# Designing a minibinder for Sedimenticola cytochrome c

The target is cytochrome c from Sedimenticola: MKKWFTQSLLASCLTGSLCYSASLIASESIQGAIDFRESVMTTFKWYLQPMGAMAKDKIPFDAALFSSRAEGLANATRLDVTEGFPEGSDEDTEALPKIWQNWDDFKSKYQVLQKEAAELQRVAAMGDEAAMKAQFGKTAKTCGGCHKAYRKKK

The starting binder is: DDDDGLSPKEFALKILKEFKEKAKKKNFKGYPEEEADKLLKKVENSPGDPLAEVYALYYFFMEIMDYDPDDPMVQFAYKMADKIDDYLDRNE

The predicted pose of the binder on its target:
């Protein structure tokens, strides 16, 4: 029984884990920025999807679910996704090099999305289905506008 | 080919039918036929001419635009979204 407790396996695992974690935290890279912006975009899609399905009548309208997702989108868009677009981060991605040639416009388009998402949360809190769907449409158009301007079409 | 004289309902029907016809003619891989058919019925049965139907159609194409940009269906969805942008800019 004492031989079992004298083996240092647990201490070695803890030490190795801490060193490994510290090494991962110390690095910021182009790939890290790409991962950040793609994760943020995936987060936006998560919140948009049920609202879009309701707008298309693919699922029945649910004011509580819509409001919850509108709030989540507004919160997520407070993240500055443009921080995930350092110059040179377009290689092997869908991002177009003209983002950095038109940086002020790119940031402005994201700021419009942030504004429209905040308005969507405000409108959704009032519970008017027609107004909620109309403001959702304006918000979604902002997303599409940026994608058309700055994503590869081929 | 000017869409300015179309009501929101007429415009949405025209764009969606054009997409469906192209998808069949070109045999678009991954074409969301069931969703497109449901959206067509929604627009046809709309009681009025609200811009909401045009916005719902925009979101339908935006979801397709999120796919592989080399996909011919995605490329055509970008064309449809451009037409909707132009319509909304003139009719909002």
């Amino acid at each position: 029984m004492k031989k079992w407790f004298t083996q240092s396996l647990l201490a070695s695992c803890l030490t190795g884990s801490l060193c490994y974690s510290a090494s991962l935290i110390a690095s910021e890279s182009i790939q890290g920025a790409i991962d950040f912006r793609e994760s943020v975009m995936t987060t936006f899609k998560w919140y948009l999807q049920p609202m879009g399905a309701m707008a298309k009548d693919k699922i029945p309208f649910d004011a509580a679910l819509f409001s919850s997702r509108a709030e989540g989108l507004a919160n997520a868009t407070r993240l500055d996704v443009t921080e995930g677009f350092p110059e040179g981060s377009d290689e092997d991605t869908e991002a177009l090099p003209k983002i950095w040639q038109n940086w002020d416009d790119f940031k402005s388009k994201y700021q419009v999305l942030q504004k429209e998402a905040a308005e969507l949360q405000r409108v959704a809190a009032m519970g008017d289905e027609a107004a909620m769907k109309a403001q959702f449409g304006k918000t979604a158009k902002t997303c599409g506008g940026c994608h058309k301007a700055y994503r590869k079409k081929k | 080919d000017d869409d300015d004289g179309l009501s929101p309902k007429e415009f949405a029907l025209k764009i969606l039918k054009e997409f469906k016809e192209k998808a069949k003619k070109k045999n678009f891989k991954g074409y969301p036929e069931e969703e497109a058919d449901k959206l067509l019925k929604k627009v046809e049965n709309s009681p009025g001419d609200p811009l909401a139907e045009v916005y719902a159609l925009y979101y339908f194409f935006m979801e397709i635009m999120d796919y592989d940009p080399d996909d011919p269906m995605v490329q055509f969805a970008y064309k449809m979204a451009d037409k909707i942008d132009d319509y909304l800019d003139r009719n909002e």

All structures and effects on binding described here are computed predictions, not measurements.

## The binder's third and fourth helices and their surroundings

What happens when the binder changes phenylalanine 60 to alanine, methionine 65 to alanine and aspartate 82 to glutamate?

Result: The design ranks worse than the start, which remains the working design, and has no reliable placement on the target. Binder Met65 originally lies against target Lys148 and makes a backbone hydrogen bond to Arg151, while binder Asp82 pairs with that same lysine. Removing two large hydrophobic side chains may undermine local packing.

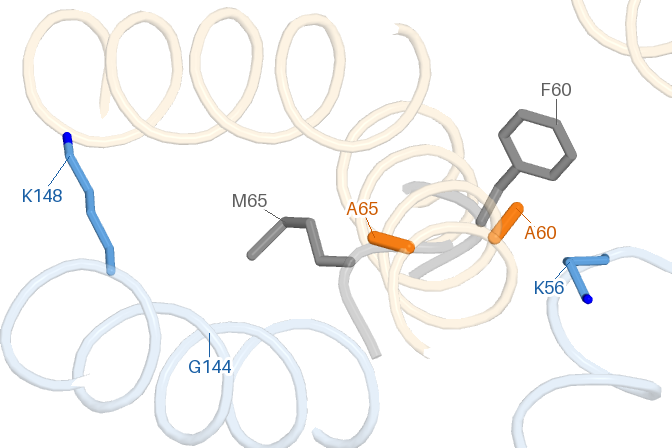
Methionine 65 to alanine and phenylalanine 60 to alanine, with old side chains gray, new ones orange, and target Lys56, Gly144 and Lys148 blue. In every panel, a dashed line is a polar contact in that particular model; the text goes by what most predictions agree on, which may be fewer bonds.

What about methionine 65 to phenylalanine, proline 69 to serine and leucine 88 to methionine?

Result: This is a poorer predicted binder, with an uncertain position. A rigid ring may fit against target Lys148 less easily than flexible methionine, but binder Leu88, which rests on target Lys141, is also replaced.

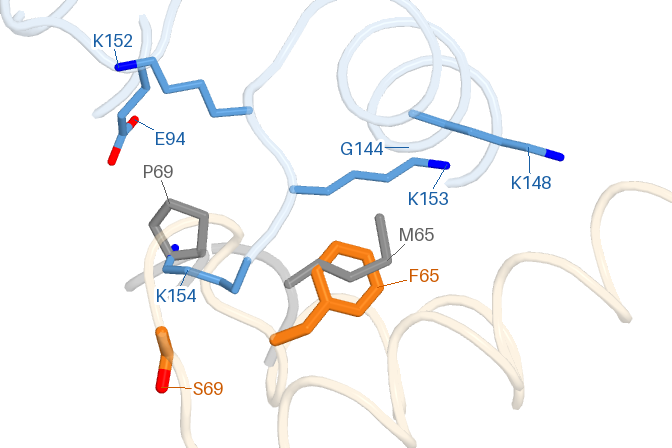
Proline 69 to serine and methionine 65 to phenylalanine, with target Lys148, Lys153 and Lys154.

How does the binder fare with lysine 42 to tyrosine, glutamate 63 to serine and methionine 65 to glutamate?

Result: It scores far below the working design, and no dependable complex emerges. The changes remove the charges behind two salt bridges, binder Lys42 with target Asp57 and binder Glu63 with target Lys56. Their effects cannot be separated from the loss of Met65.

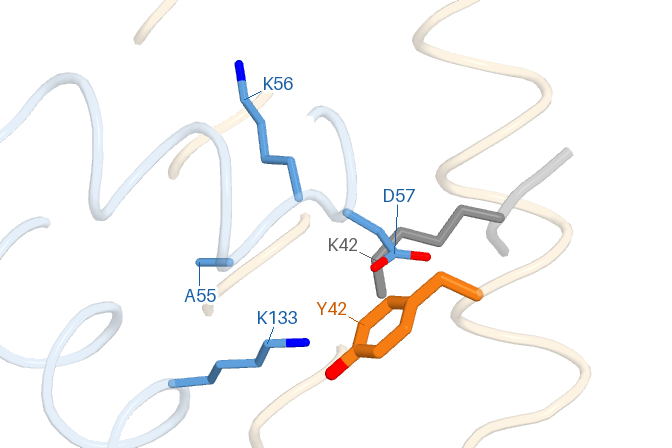
Lysine 42 to tyrosine, with target Ala55, Lys56, Asp57 and Lys133.

What follows from alanine 56 to leucine, tyrosine 58 to lysine and glutamine 75 to serine?

Result: The design ranks far lower and cannot be placed with confidence. Binder Ala56 sits against target Lys56, where leucine may be too bulky. Binder Tyr58 covers target Ala140, Lys141 and Gly144, so a lysine there could also bring like charges together.

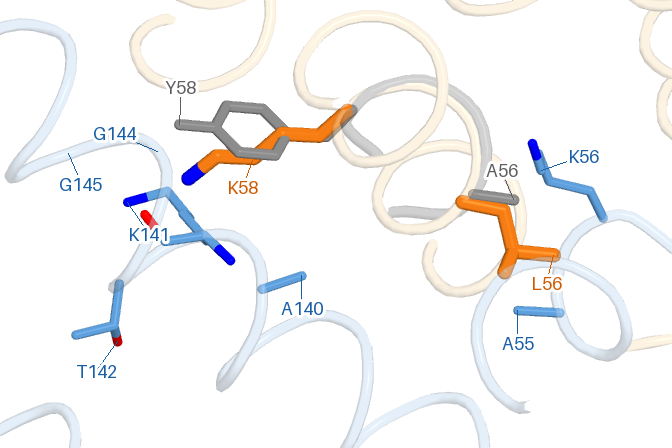
Tyrosine 58 to lysine and alanine 56 to leucine, overlaid on the earlier pose, with target Lys56, Ala140, Lys141 and Gly144.

Where do phenylalanine 60 to valine, tyrosine 78 to leucine and aspartate 85 to tyrosine leave the binder?

Result: It underperforms in silico, with no clear binding arrangement. In the working design, Asp85 forms salt bridges with target Lys141 and Lys148, and binder Tyr78 leans on target Lys148 and Lys153. Losing an acid between two lysines is one plausible cost.

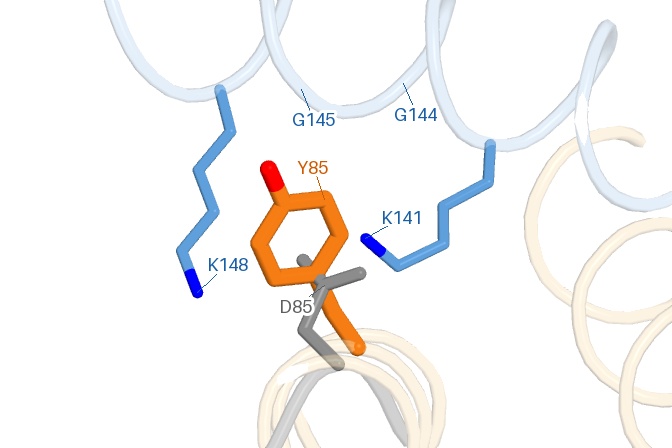
Aspartate 85 to tyrosine, with target Lys141 and Lys148.

What does alanine 52 to proline do on its own?

Result: The design ranks about the same, and the change is not kept. Binder Ala52 has no consistent target contact, and proline only grazes target Ala130 and Lys133. Proline often disrupts helices, but this peripheral position appears to tolerate it.

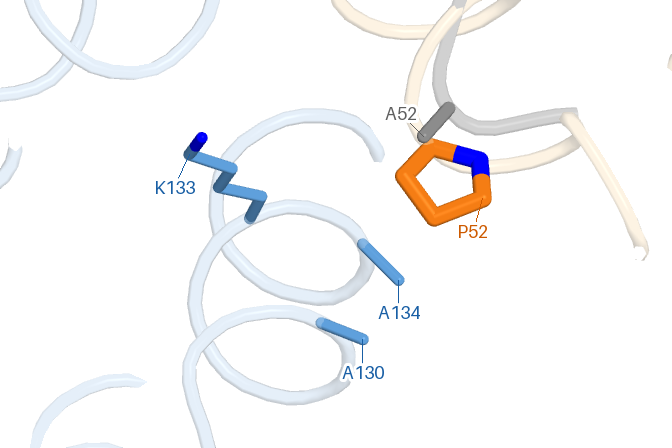
Alanine 52 to proline, with target Ala130, Lys133 and Ala134.

How do methionine 62 to valine, aspartate 66 to glutamate and aspartate 70 to phenylalanine act together?

Result: They give a far poorer predicted binder whose placement is unresolved. Binder Met62 reaches target Ala140, Cys143 and Gly144, a patch that short, branched valine may miss. Phenylalanine also cannot reproduce the salt bridge from binder Asp70 to target Lys154, whereas position 66 keeps its charge.

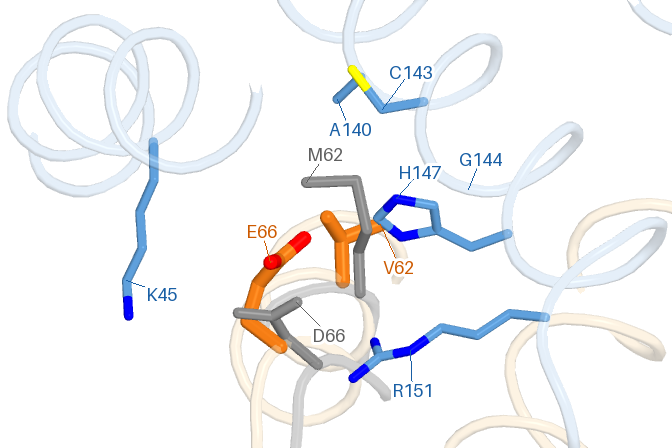
Aspartate 66 to glutamate and methionine 62 to valine, with target Lys45, Ala140, Cys143 and Arg151.

What is the effect of tyrosine 55 to arginine, alanine 81 to leucine and aspartate 89 to serine?

Result: The design ranks far worse, without a trustworthy bound structure. Binder Tyr55 lies across target Gly137, Lys138 and Lys141, and binder Asp89 pairs with the last of these. Adding a positive charge while removing a negative one probably suits this lysine-rich helix poorly.

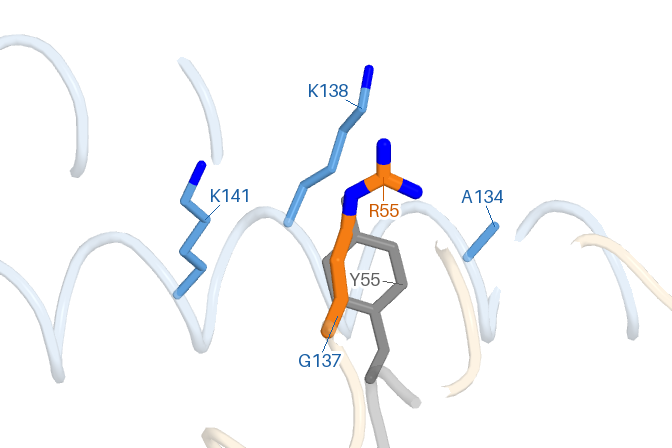
Tyrosine 55 to arginine, with target Ala134, Gly137, Lys138 and Lys141.

## Around target Asp57, Lys141 and Arg151

What comes of lysine 38 to histidine, aspartate 66 to glutamate and proline 69 to serine?

Result: This design ranks better and becomes the working design. Binder Lys38 has no lasting contact, but His38 rests on target Asp57 and hydrogen bonds to the backbone of Lys56 and Asp57. The longer binder Glu66 keeps the salt bridge to target Arg151 and trades the one to Lys45 for a hydrogen bond to His147. Binder Ser69, like the proline, only brushes the target.

The histidine's contacts may explain the gain, though no design isolates them. The other two changes also appear in lower-ranking designs, so a combination's outcome need not apply to each member.

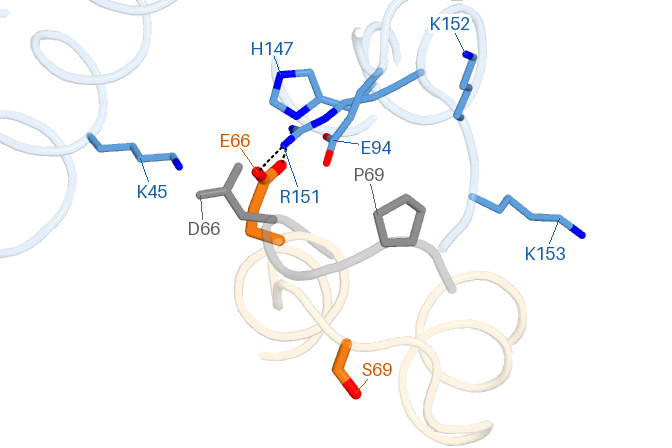
Aspartate 66 to glutamate and proline 69 to serine, with target Lys45, His147, Arg151 and Lys153.

What if the binder now changes lysine 42 to glycine, aspartate 49 to glutamate and glutamate 66 to aspartate?

Result: It scores about level with the working design, which stays. Gly42 gives up the salt bridge to target Asp57, binder Asp66 again pairs with target Lys45 and Arg151, and position 49 remains marginal. Unless the effects cancel, the Lys42 bridge seems dispensable and either acid serves at 66.

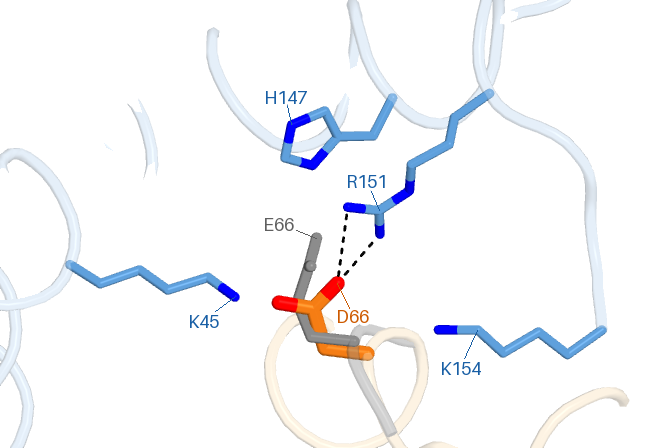
Glutamate 66 to aspartate, with target Lys45, His147 and Arg151.

How does tyrosine 58 to histidine fare alone?

Result: The design is a better predicted binder, and His58 is carried forward. The smaller ring still lies against target Lys141 but no longer reaches Gly144, which binder Met62 also leaves. A compact, polar ring may fit more comfortably here, although the contacts themselves do not explain the gain.

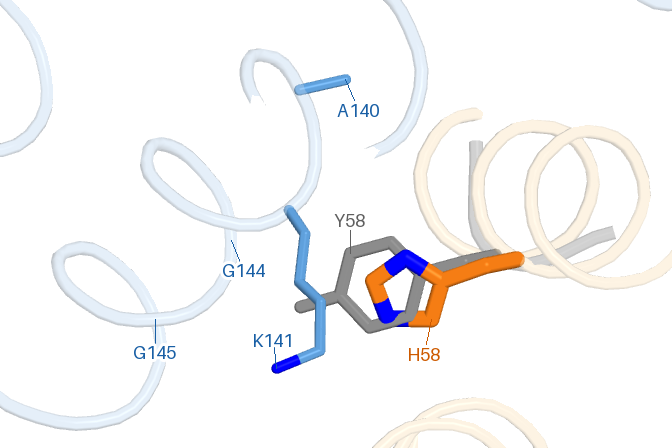
Tyrosine 58 to histidine, with target Lys141 and Gly144.

What do glycine 5 to lysine, proline 32 to glutamate and lysine 42 to methionine bring?

Result: The design ranks higher, and all three changes are kept. Binder Met42 lies against target Lys56 and Asp57, giving up lysine's salt bridge to Asp57 and hydrogen bond to the Ala55 backbone. A neutral chain may suit these largely positive surroundings. Binder positions 5 and 32 make no regular target contact before or after, but could act through the fold.

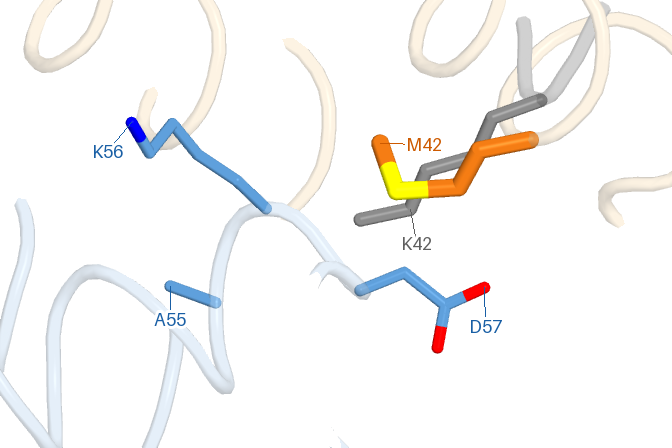
Lysine 42 to methionine, with target Ala55, Lys56 and Asp57.

And methionine 42 to arginine, with alanine 56 to serine and aspartate 89 to tyrosine?

Result: This scores far below the working design. Binder Arg42 regains polar bonds to target Ala55 and Asp57 but sits near the like charge of Lys133. Binder Ser56 loses alanine's packing against target Lys56, and binder Tyr89 loses the salt bridge to target Lys141. These costs apparently outweigh the new bonds.

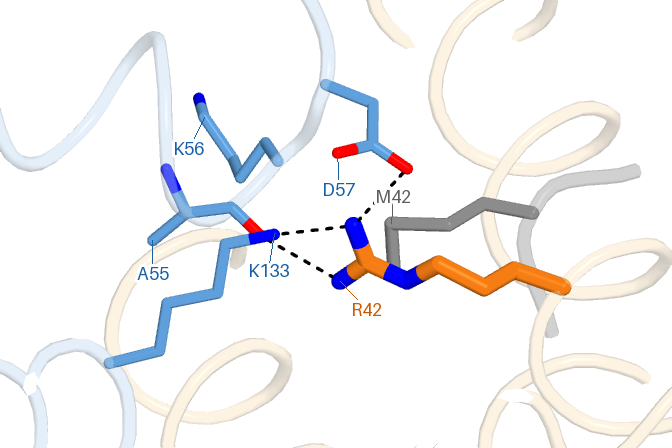
Methionine 42 to arginine, with target Ala55, Asp57 and Lys133.

## The target's basic tail, last helix and Lys56

What happens with glutamate 33 to isoleucine, aspartate 49 to serine and tyrosine 78 to glutamate?

Result: The new design outperforms the working design in silico and replaces it. Where binder Tyr78 rests against target Lys153, Glu78 forms a salt bridge with it. Binder positions 33 and 49 have no persistent target contact in either design, so charge pairing is the most visible explanation, though not an isolated one.

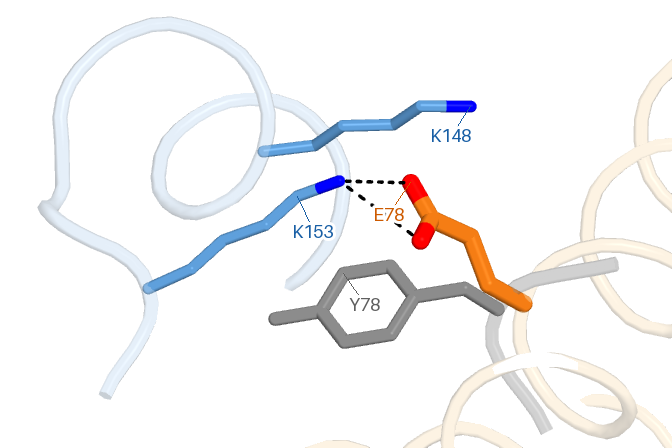
Tyrosine 78 to glutamate, with target Lys148 and Lys153.

How does the binder respond to tyrosine 55 to glutamate, tyrosine 59 to histidine and glutamate 66 to glycine?

Result: It ranks far lower, and its position becomes uncertain. Binder Tyr55 covers target Ala134, Gly137 and Lys138, while binder Tyr59 spans two target helices through Gly52, Lys56, Phe136 and Ala140. Glycine and alanine leave shallow surfaces that large rings probably fill well. Glycine at 66 also removes the acid facing target Arg151 and may loosen the binder's helix.

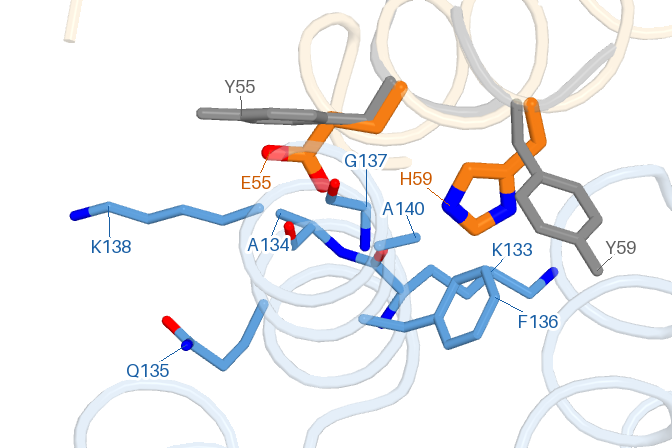
Tyrosine 59 to histidine and tyrosine 55 to glutamate, overlaid on the earlier pose, with target Ala134, Phe136, Gly137 and Ala140.

What about glutamate 63 to aspartate, aspartate 89 to lysine and glutamate 92 to proline?

Result: The design is a far poorer predicted binder. Binder Asp63 retains the salt bridge to target Lys56, but Lys89 loses the one to target Lys141, and Pro92 gives up a faint touch on target Lys138. Binder Ala56 and Met62 also lose their packing against target Lys56 and Lys141, respectively. Charge reversal at 89 is a plausible cause, though the shorter acid at 63 may contribute.

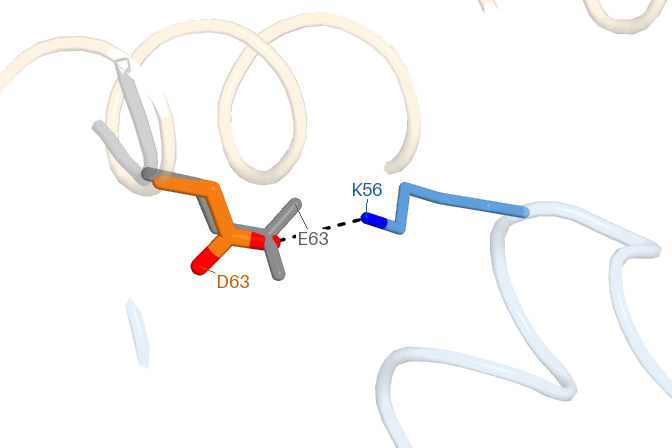
Glutamate 63 to aspartate, with target Lys56.

## The whole interface

The best design, the one that introduces Glu78, ranks far better than the start. It carries Lys5, Glu32, Ile33, His38, Met42, Ser49, His58, Glu66, Ser69 and Glu78.

Its sequence is: DDDDKLSPKEFALKILKEFKEKAKKKNFKGYEIEEADHLLKMVENSPGSPLAEVYALHYFFMEIMEYDSDDPMVQFAEKMADKIDDYLDRNE

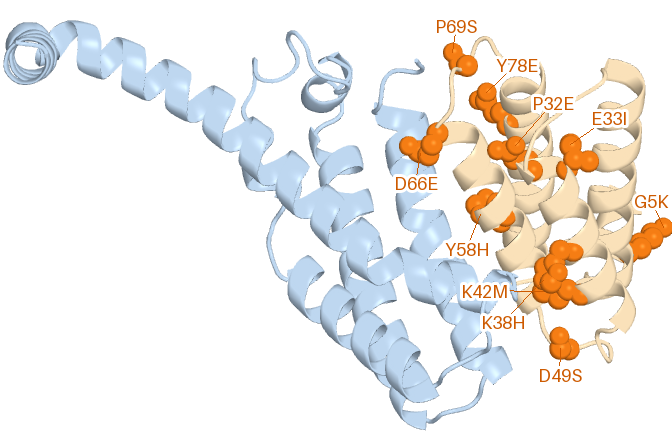
The final complex, with the target pale blue, the binder pale orange and side chains that differ from the start as orange spheres.

The predictions favor a packed centre on the binder's third helix. Tyr55 and Tyr59 lay large rings over small target residues, Met62 reaches target Ala140, and compact Ala56 sits against target Lys56. Histidine is preferred to tyrosine at binder position 58, the only gain traced to a single change.

Around this centre, they favor binder acids facing the target's positive charges: Glu35 and Glu63 for Lys56, Glu66 for Arg151, Glu78 for Lys153, Asp82 for Lys148, and Asp85 and Asp89 for Lys141. Beside target Asp57, the favored binder offers a hydrogen-bonding His38 and a neutral, flexible Met42.

The predictions argue against replacing binder Tyr55, Tyr59, Ala56, Met62 or Met65, removing the acids at 63, 85 or 89, or adding positive charge near target Lys141. These cautions all come from combined changes, so the share of each position remains an inference.